Side-chain changes in a minibinder against an RNA-binding S4 domain protein

The starting design was an 86-residue minibinder that rested three helices against an RNA-binding S4 domain-containing protein from Alphaproteobacteria. All structures and effects described here came from computation, and none was measured in an experiment.

Target sequence: MSEEADRARLDVWLWRARFFKTRSLATEFVSRKGVRLARGGLAVRKIDKPGYTIAPGDVLAFAIAGHPFHVEILALGVRRGPASEAVLLYNTAISRDEVDLSGQRGHIGAEKLLRSHR

Starting design: DEMESLNRIVKNWENEKKEYPEEYKEEMKDFEKEAKKHYKELKKKGLVKKDFKKMSLKEKLALDFYIYFGLDEKEFKKFLKEVEKQ

Backbone model:
Amino acid sequence: MSEEADRARLDVWLWRARFFKTRSLATEFVSRKGVRLARGGLAVRKIDKPGYTIAPGDVLAFAIAGHPFHVEILALGVRRGPASEAVLLYNTAISRDEVDLSGQRGHIGAEKLLRSHR
Amino acid sequence: DEMESLNRIVKNWENEKKEYPEEYKEEMKDFEKEAKKHYKELKKKGLVKKDFKKMSLKEKLALDFYIYFGLDEKEFKKFLKEVEKQ
């Protein structure tokens, strides 16, 4: 169904999971910055198609304000609910460090974004 | 280009308001709450001077470009001033 297809879009999922304030922002981010995806032992791919079909078990990697996010999709969700519902859609494993950026630095608001996803 | 991206975001938001007014109302409420928190941090850093209540929706959306699209502080100030003229 078209609802099921929308439910599986990368940009919509990122918005449901509350990584982005609006669907449009999520769409623009995927198009312009891309999101890395690992699926079932396959090589990591960079996805720049906002409507890319994601599934539970996919692992996404992307960075916002220099802060890396590594999230495993646990569920697709059916709506953009409150933060307490959104955190159930994924499992997060955030490197203490931004390991690639020892000396780590984030833009303003990155720590706040992380807190809203706890 | 950041202005083109912003214009697309605004246009889509306006379309959502027309097509899905109840969903738009909920999204706007959440957006305003989060945008105000982000605004306060930017104001503390001197990156925004205008009062939040006086900012247009387009200006509020533009605040996210600093975080999400890699503008440095000088580029962001310029961008925000350009948006204010719109």
């Amino acid at each position: 169904m078209s609802e099921e297809a929308d439910r599986a879009r990368l940009d919509v999922w990122l918005w449901r999971a509350r990584f982005f304030k609006t669907r449009s922002l999520a769409t623009e981010f995927v198009s312009r910055k891309g999101v890395r995806l690992a699926r079932g032992g396959l090589a990591v791919r960079k996805i720049d198609k906002p409507g890319y079909t994601i599934a539970p078990g996919d692992v996404l990697a992307f960075a916002i304000a220099g802060h890396p996010f590594h999230v495993e999709i646990l569920a697709l969700g059916v709506r953009r609910g409150p933060a307490s519902e959104a955190v159930l859609l994924y499992n997060t494993a955030i490197s203490r460090d931004e390991v690639d950026l020892s000396g780590q630095r984030g833009h303003i608001g990155a720590e706040k974004l992380l807190r809203s996803h706890r | 280009d950041e202005m083109e991206s912003l214009n697309r975001i605004v246009k889509n938001w306006e379309n959502e308001k027309k097509e899905y007014p109840e969903e738009y109302k909920e999204e706007m409420k959440d957006f305003e709450k989060e945008a105000k928190k982000h605004y306060k941090e930017l104001k503390k850093k001197g990156l925004v001077k205008k009062d939040f209540k006086k900012m247009s929706l387009k200006e509020k959306l533009a605040l996210d470009f600093y975080i999400y699209f890699g503008l440095d502080e000088k580029e962001f100030k310029k961008f925000l001033k350009e948006v204010e003229k719109q």

The binder's first helix ran along a target helix. Binder Glu2, Ser5 and Arg8 made polar contacts with the target's Glu28 and Arg32, while Ile9 lay against target Ser24, Leu25 and Glu28. Further along, Asn12, Trp13 and Glu16 met target Ser24, Thr22 and Arg23, respectively. The second helix presented Asp30 and Glu34 to a basic loop region formed by target Arg18, Lys21 and Arg80. From the third helix, Asp64 paired with target Lys21, and Tyr68 and Phe69 covered a hydrophobic patch around target Phe20, Leu25 and Phe29. Each mutant was made from the best design so far, called the working design, and compared with it.

With E2N, near the start of the first helix, the modelled interface improved. Glutamate had formed a salt bridge with target Arg32, and the shorter, neutral asparagine hydrogen-bonded to the same residue. The binder also shifted, and its Asn12 lost a hydrogen bond to target Ser24. These contacts did not readily explain the gain. The change was carried forward.

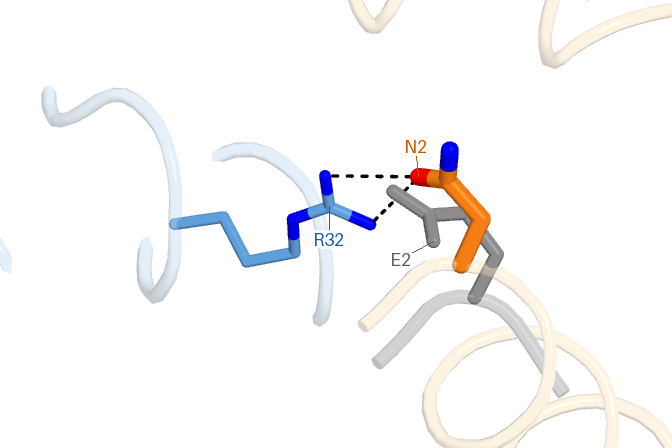
E2N beside target Arg32, with the old side chain in gray, the new one in orange and the target residue in blue. In every panel, a dashed line is a polar contact in that particular model; only those that persist from model to model count as bonds in the text.

F65W, in the third helix, was computed to be unfavorable and was not kept. Either ring only grazed target Arg32. Elsewhere, binder His38 gained a hydrogen bond to target Lys21, but Ser5 lost its hydrogen bond to target Arg32 and its packing against Glu28, and Asn12 no longer rested on target Ser24. The larger ring may have disturbed the seating of the first helix.

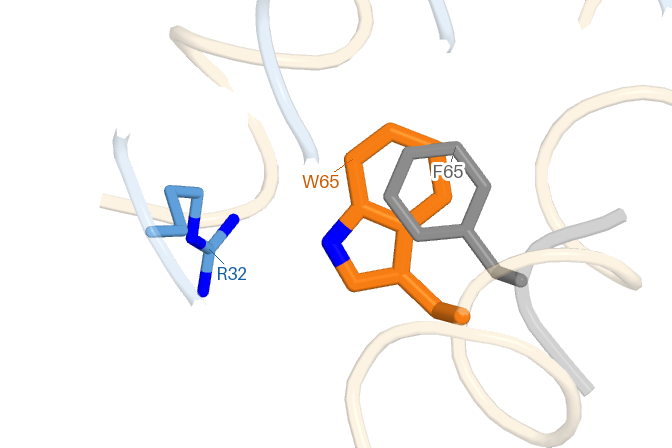
F65W shown with target Arg32.

The change I9S made the modelled interface deteriorate sharply and was dropped. Isoleucine had reached from the first helix to target Ser24, Leu25 and Glu28, whereas the serine mutant could not be placed reliably on the target. A small polar side chain probably could not replace the nonpolar bulk that fitted the two helices together.

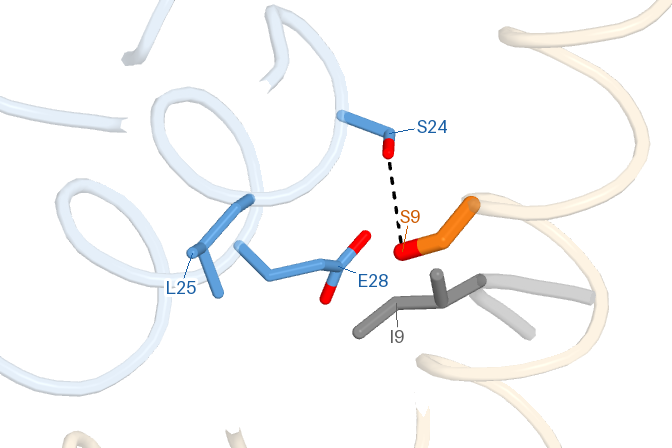
I9S with target Ser24, Leu25 and Glu28.

W13D, one turn further along, was computed to be favorable and entered the working design. Tryptophan had lain against target Thr22. Aspartate instead hydrogen-bonded to target Ser24, and Glu27 of the binder's second helix came into contact with Thr22. A small hydrogen-bond acceptor appeared to suit these hydroxyl-bearing residues, and removing the indole may have let the second helix approach.

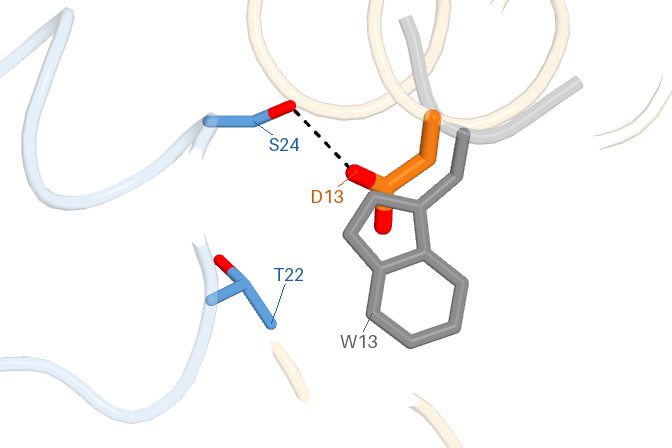
W13D near target Thr22 and Ser24.

When E23Y was introduced in the second helix, the modelled interface deteriorated, so glutamate was retained. It had only brushed target Arg23, while tyrosine found a packing partner in target Trp15. However, the binder moved, breaking the salt bridge from its Glu16 to target Arg23. Binder Glu27 also lost its contact with target Thr22 and its hydrogen bond to the Arg23 backbone. These losses seemed to outweigh the new aromatic contact.

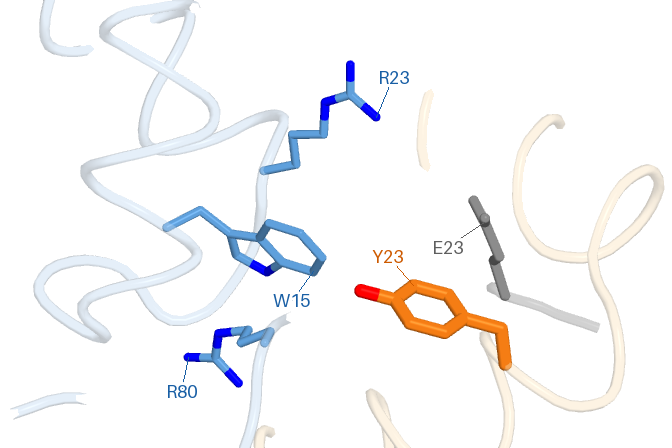
E23Y among target Trp15, Arg23 and Arg80.

The third-helix mutant Y68E was computed to be strongly unfavorable and was set aside. Tyrosine had hydrogen-bonded to the backbone of target Phe19 and nestled among Phe20, Leu25, Phe29 and Ile64. Glutamate kept only the contact with Phe20. Binder Leu61 reached target Leu25, but binder Phe69 drew away from both Leu25 and Lys33. The likely cost was placing a charge on a hydrophobic patch while leaving much of it poorly covered.

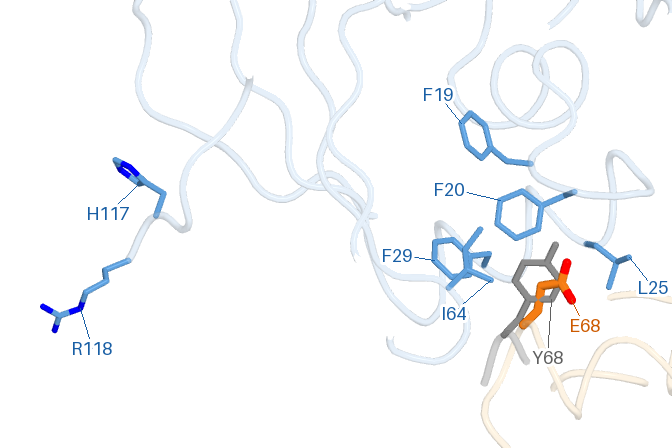
Y68E with surrounding target residues, including Phe19, Phe20, Leu25, Phe29 and Ile64.

N2E restored the original residue at binder position 2, and the modelled interface deteriorated. The hydrogen bond to target Arg32 became a salt bridge again, with no other contact altered. Asparagine, which stayed, had thus been preferred both before and after W13D. Pairing opposite charges was no guarantee of a gain, although the contacts did not show why.

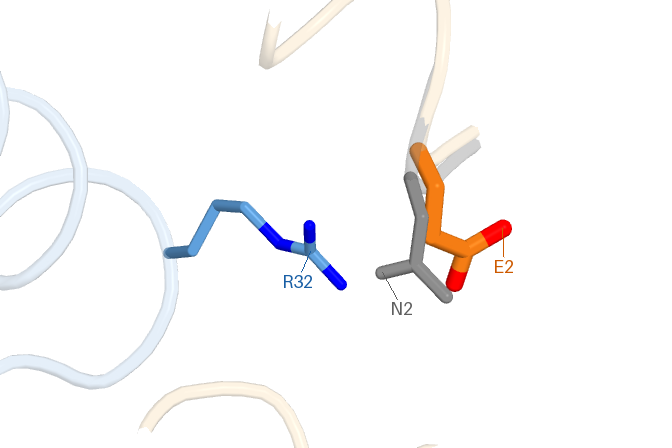
N2E next to target Arg32.

A large deterioration of the modelled interface followed F69L in the third helix, and the change was discarded. Phenylalanine had spanned target Leu25, Glu28, Phe29, Arg32 and Lys33, and leucine reached all of these except Lys33. The binder shifted, its Ser5 losing packing with target Glu28 and a hydrogen bond to Arg32, and its Glu27 parting from target Trp15. Hydrophobic character alone was apparently insufficient here.

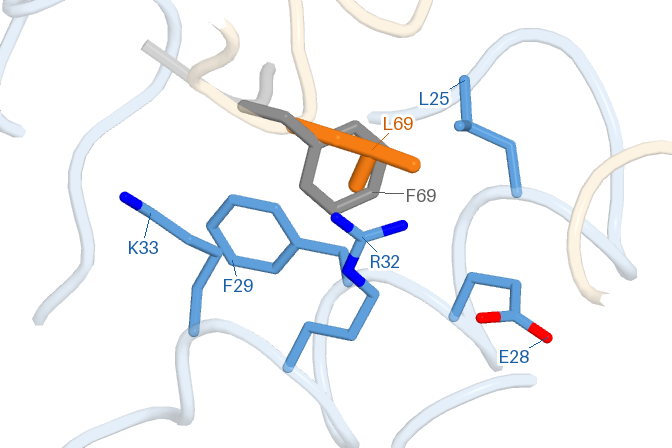
F69L against target Leu25, Glu28, Phe29, Arg32 and Lys33.

R8E and F69I, made together, were computed to be highly unfavorable, and neither was adopted. No dependable binding arrangement emerged for this mutant. Binder Arg8 had formed a salt bridge with target Glu28, so reversing its charge plausibly introduced repulsion, while isoleucine removed the flat ring at position 69. The effects of the two changes could not be separated.

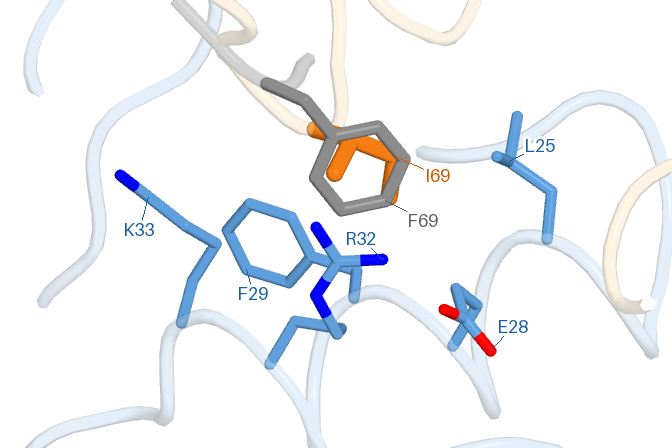
F69I with target Leu25, Glu28, Phe29, Arg32 and Lys33.

With F69M, the modelled interface deteriorated greatly, and phenylalanine remained. Methionine touched target Glu28, Phe29 and Arg32 but gave up Leu25 and Lys33. Despite its length, a flexible chain seemed a poor substitute for a broad ring lying across the aliphatic parts of the target's charged side chains.

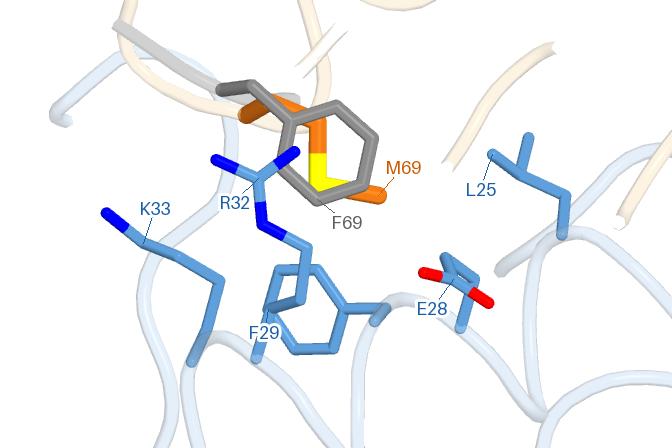
F69M beside target Leu25, Glu28, Phe29, Arg32 and Lys33.

S5N, in the first helix, was computed to be very unfavorable and was not retained. Serine had hydrogen-bonded to target Glu28 and Arg32 while sitting close against Glu28. With asparagine, the binder's position on the target became uncertain. Because asparagine can also form hydrogen bonds, its greater size or different geometry was the more likely problem.

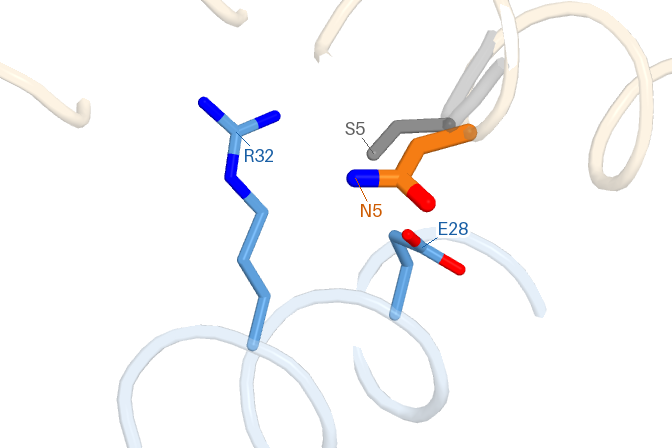
S5N laid onto the earlier design's pose, with target Glu28 and Arg32.

The change Y68M improved the modelled interface and was taken into the working design. Methionine gave up tyrosine's hydrogen bond to target Phe19 and its contact with Ile64, but still covered Phe20, Leu25 and Phe29. Neighbouring binder residues adjusted: Ile67 picked up target Ile64 and Leu61 met target Leu25, while Phe69 lost Leu25 and Glu28. Taken with Y68E, this suggested that position 68 needed nonpolar coverage of the patch and could do without the ring and its hydroxyl.

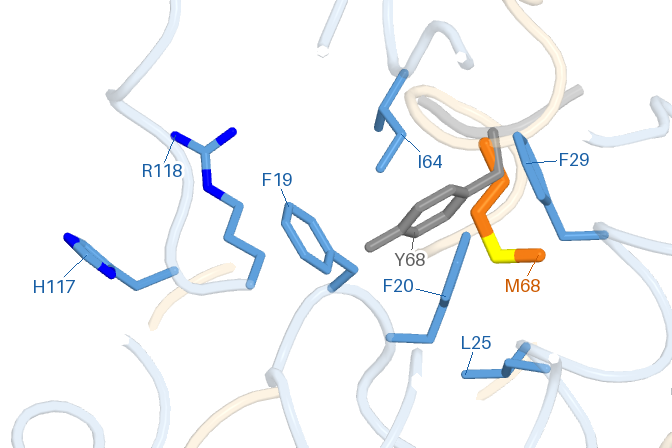
Y68M with nearby target residues, including Phe19, Phe20, Leu25, Phe29 and Ile64.

The combination of D1N and I67T was computed to be favorable, and both changes were kept. At the binder's N terminus, aspartate and asparagine alike made only marginal contact with target Arg32. In the third helix, threonine preserved isoleucine's packing and main-chain hydrogen bond with target Ala65 but no longer reached Ile64. Binder Met28 gained contact with target Thr22, and Phe69 regained target Glu28. These indirect gains may have contributed, but neither change could be credited alone.

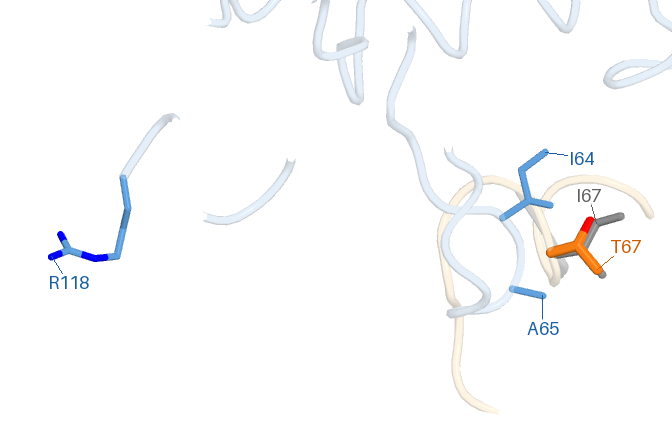
I67T with target Ile64, Ala65 and Arg118.

F69Y left the modelled interface essentially unchanged, so the working design kept phenylalanine. Tyrosine stayed against target Arg32 and Lys33 while losing Glu28 and Phe29, and binder Arg8 added packing with target Glu28. Unlike leucine and methionine, tyrosine preserved both an aromatic ring and the reach to Lys33, which may explain why it was tolerated.

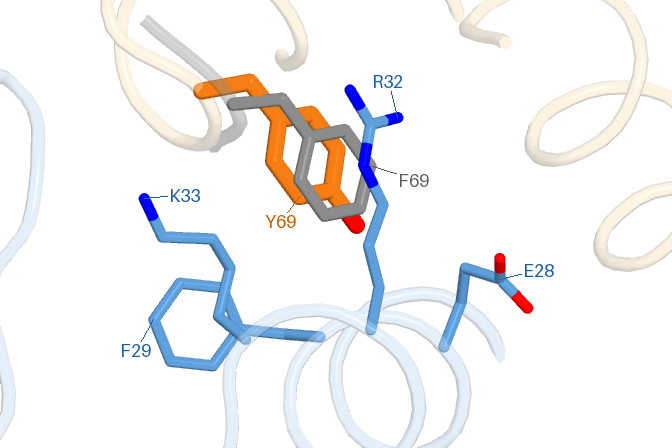
F69Y alongside target Glu28, Phe29, Arg32 and Lys33.

The first-helix change E16Q was computed to be about neutral and was not carried forward. Glutamate's salt bridge with target Arg23 gave way to glancing contacts with Arg23 and Ser24, while binder Arg8 settled against target Glu28. The salt bridge either contributed little or was offset by that added packing.

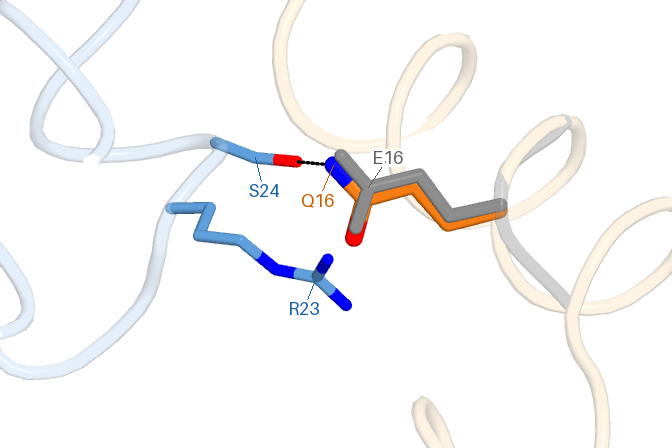
E16Q with target Arg23 and Ser24, the old binder laid onto the new pose.

On introducing S5Y, the modelled interface deteriorated severely, and serine was retained. The hydrogen bonds from serine to target Glu28 and Arg32 could not be compared with any new contacts, because the mutant yielded no trustworthy placement. Together with S5N, the result pointed to a tight site with little room for a larger side chain.

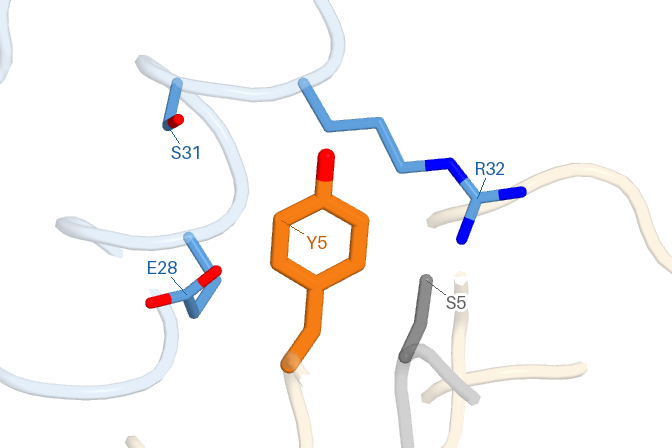
S5Y near target Glu28, Ser31 and Arg32.

The mutant carrying E27T and F65E was computed to be strongly unfavorable and was rejected. Binder Glu27 had lain against target Trp15 and Thr22 and held Arg23 through both a salt bridge and a hydrogen bond to its backbone. Binder Phe65 had scarcely reached target Arg32. The mutant had no well-defined position on the target. Threonine probably lacked the length and charge to replace Glu27, but a new charge at position 65 could also have been responsible.

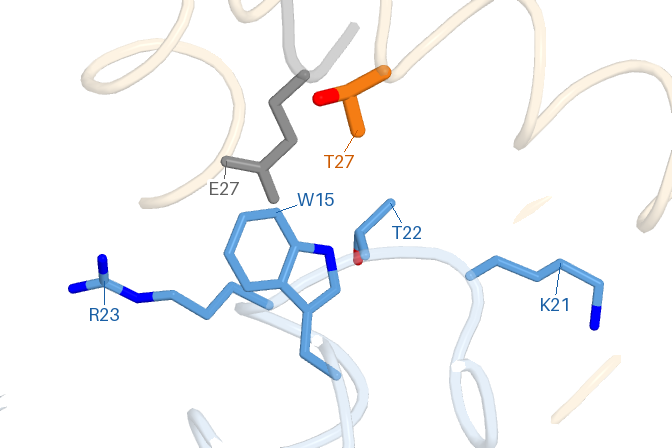
E27T among target Trp15, Lys21, Thr22 and Arg23.

D64E, in the third helix, made no appreciable difference to the modelled interface, and aspartate stayed. Both acids formed a salt bridge with target Lys21 and lay against Lys21 and Leu25, although binder Phe69 lost contact with target Glu28 in the mutant. The site appeared to accept an extra methylene group when the charge was preserved.

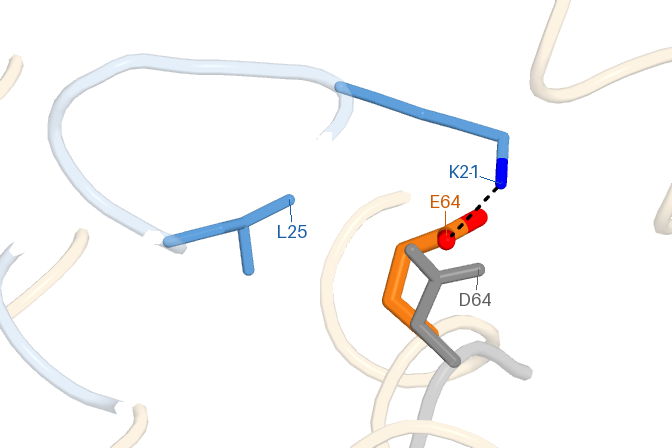
D64E beside target Lys21 and Leu25.

With F69Q, the modelled interface deteriorated by a wide margin, and the change was not kept. Glutamine lay along target Arg32 and hydrogen-bonded to it, but lost the ring's contacts with Glu28, Phe29 and Lys33. Binder Ser5 also gained packing against Arg32. These local gains apparently could not make up for the broad surface of an aromatic side chain.

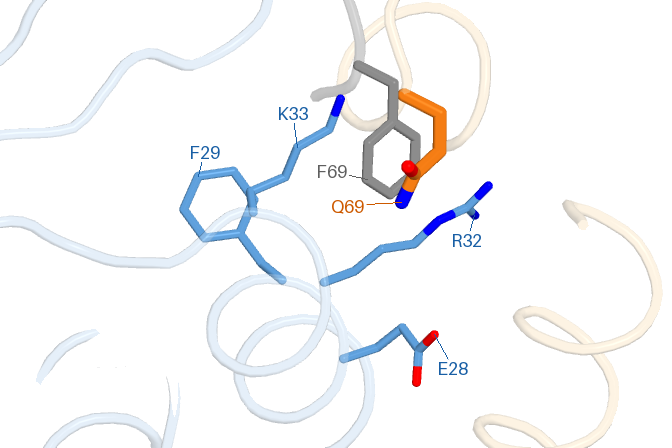
F69Q with target Glu28, Phe29, Arg32 and Lys33.

The best design overall carried D1N, E2N, W13D, I67T and Y68M. Its interface was predicted with confidence and was computed to be far more favorable than that of the starting design.

Final design: NNMESLNRIVKNDENEKKEYPEEYKEEMKDFEKEAKKHYKELKKKGLVKKDFKKMSLKEKLALDFYTMFGLDEKEFKKFLKEVEKQ

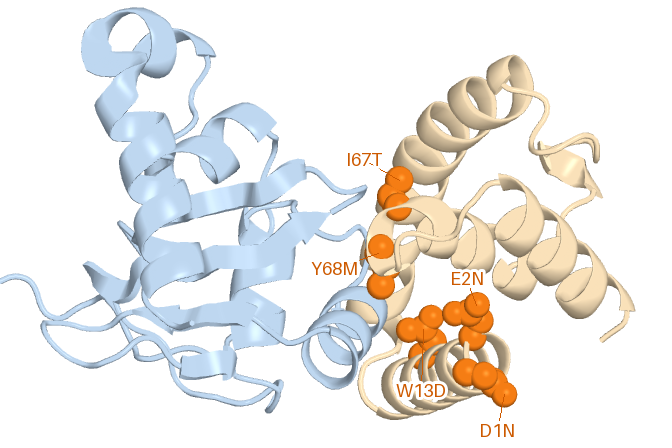
The whole final complex, with the target in pale blue, the binder in pale orange and the side chains that differ from the start as orange spheres.

Overall, the predictions favored a binder that covered the target's Phe20, Leu25 and Phe29 with nonpolar side chains and surrounded them with closely fitted polar contacts. In the binder's third helix, this meant methionine at position 68 and an aromatic ring at position 69 that reached target Arg32 and Lys33. Either acid served at position 64 opposite target Lys21, and position 67 supplied a main-chain hydrogen bond to target Ala65. In the first helix, the predictions favored a small serine at position 5, hydrophobic isoleucine at position 9, asparagine at position 2 facing target Arg32, and aspartate at position 13 facing target Ser24. Binder Arg8, Glu27 and Glu34 complemented target charges, although their individual contributions were not isolated, while the charge at position 16 appeared dispensable. The predictions argued against enlarging Ser5, making position 9 small and polar, placing an acid at position 68, removing the ring at position 69, or adding aromatic bulk at the peripheral positions 23 and 65.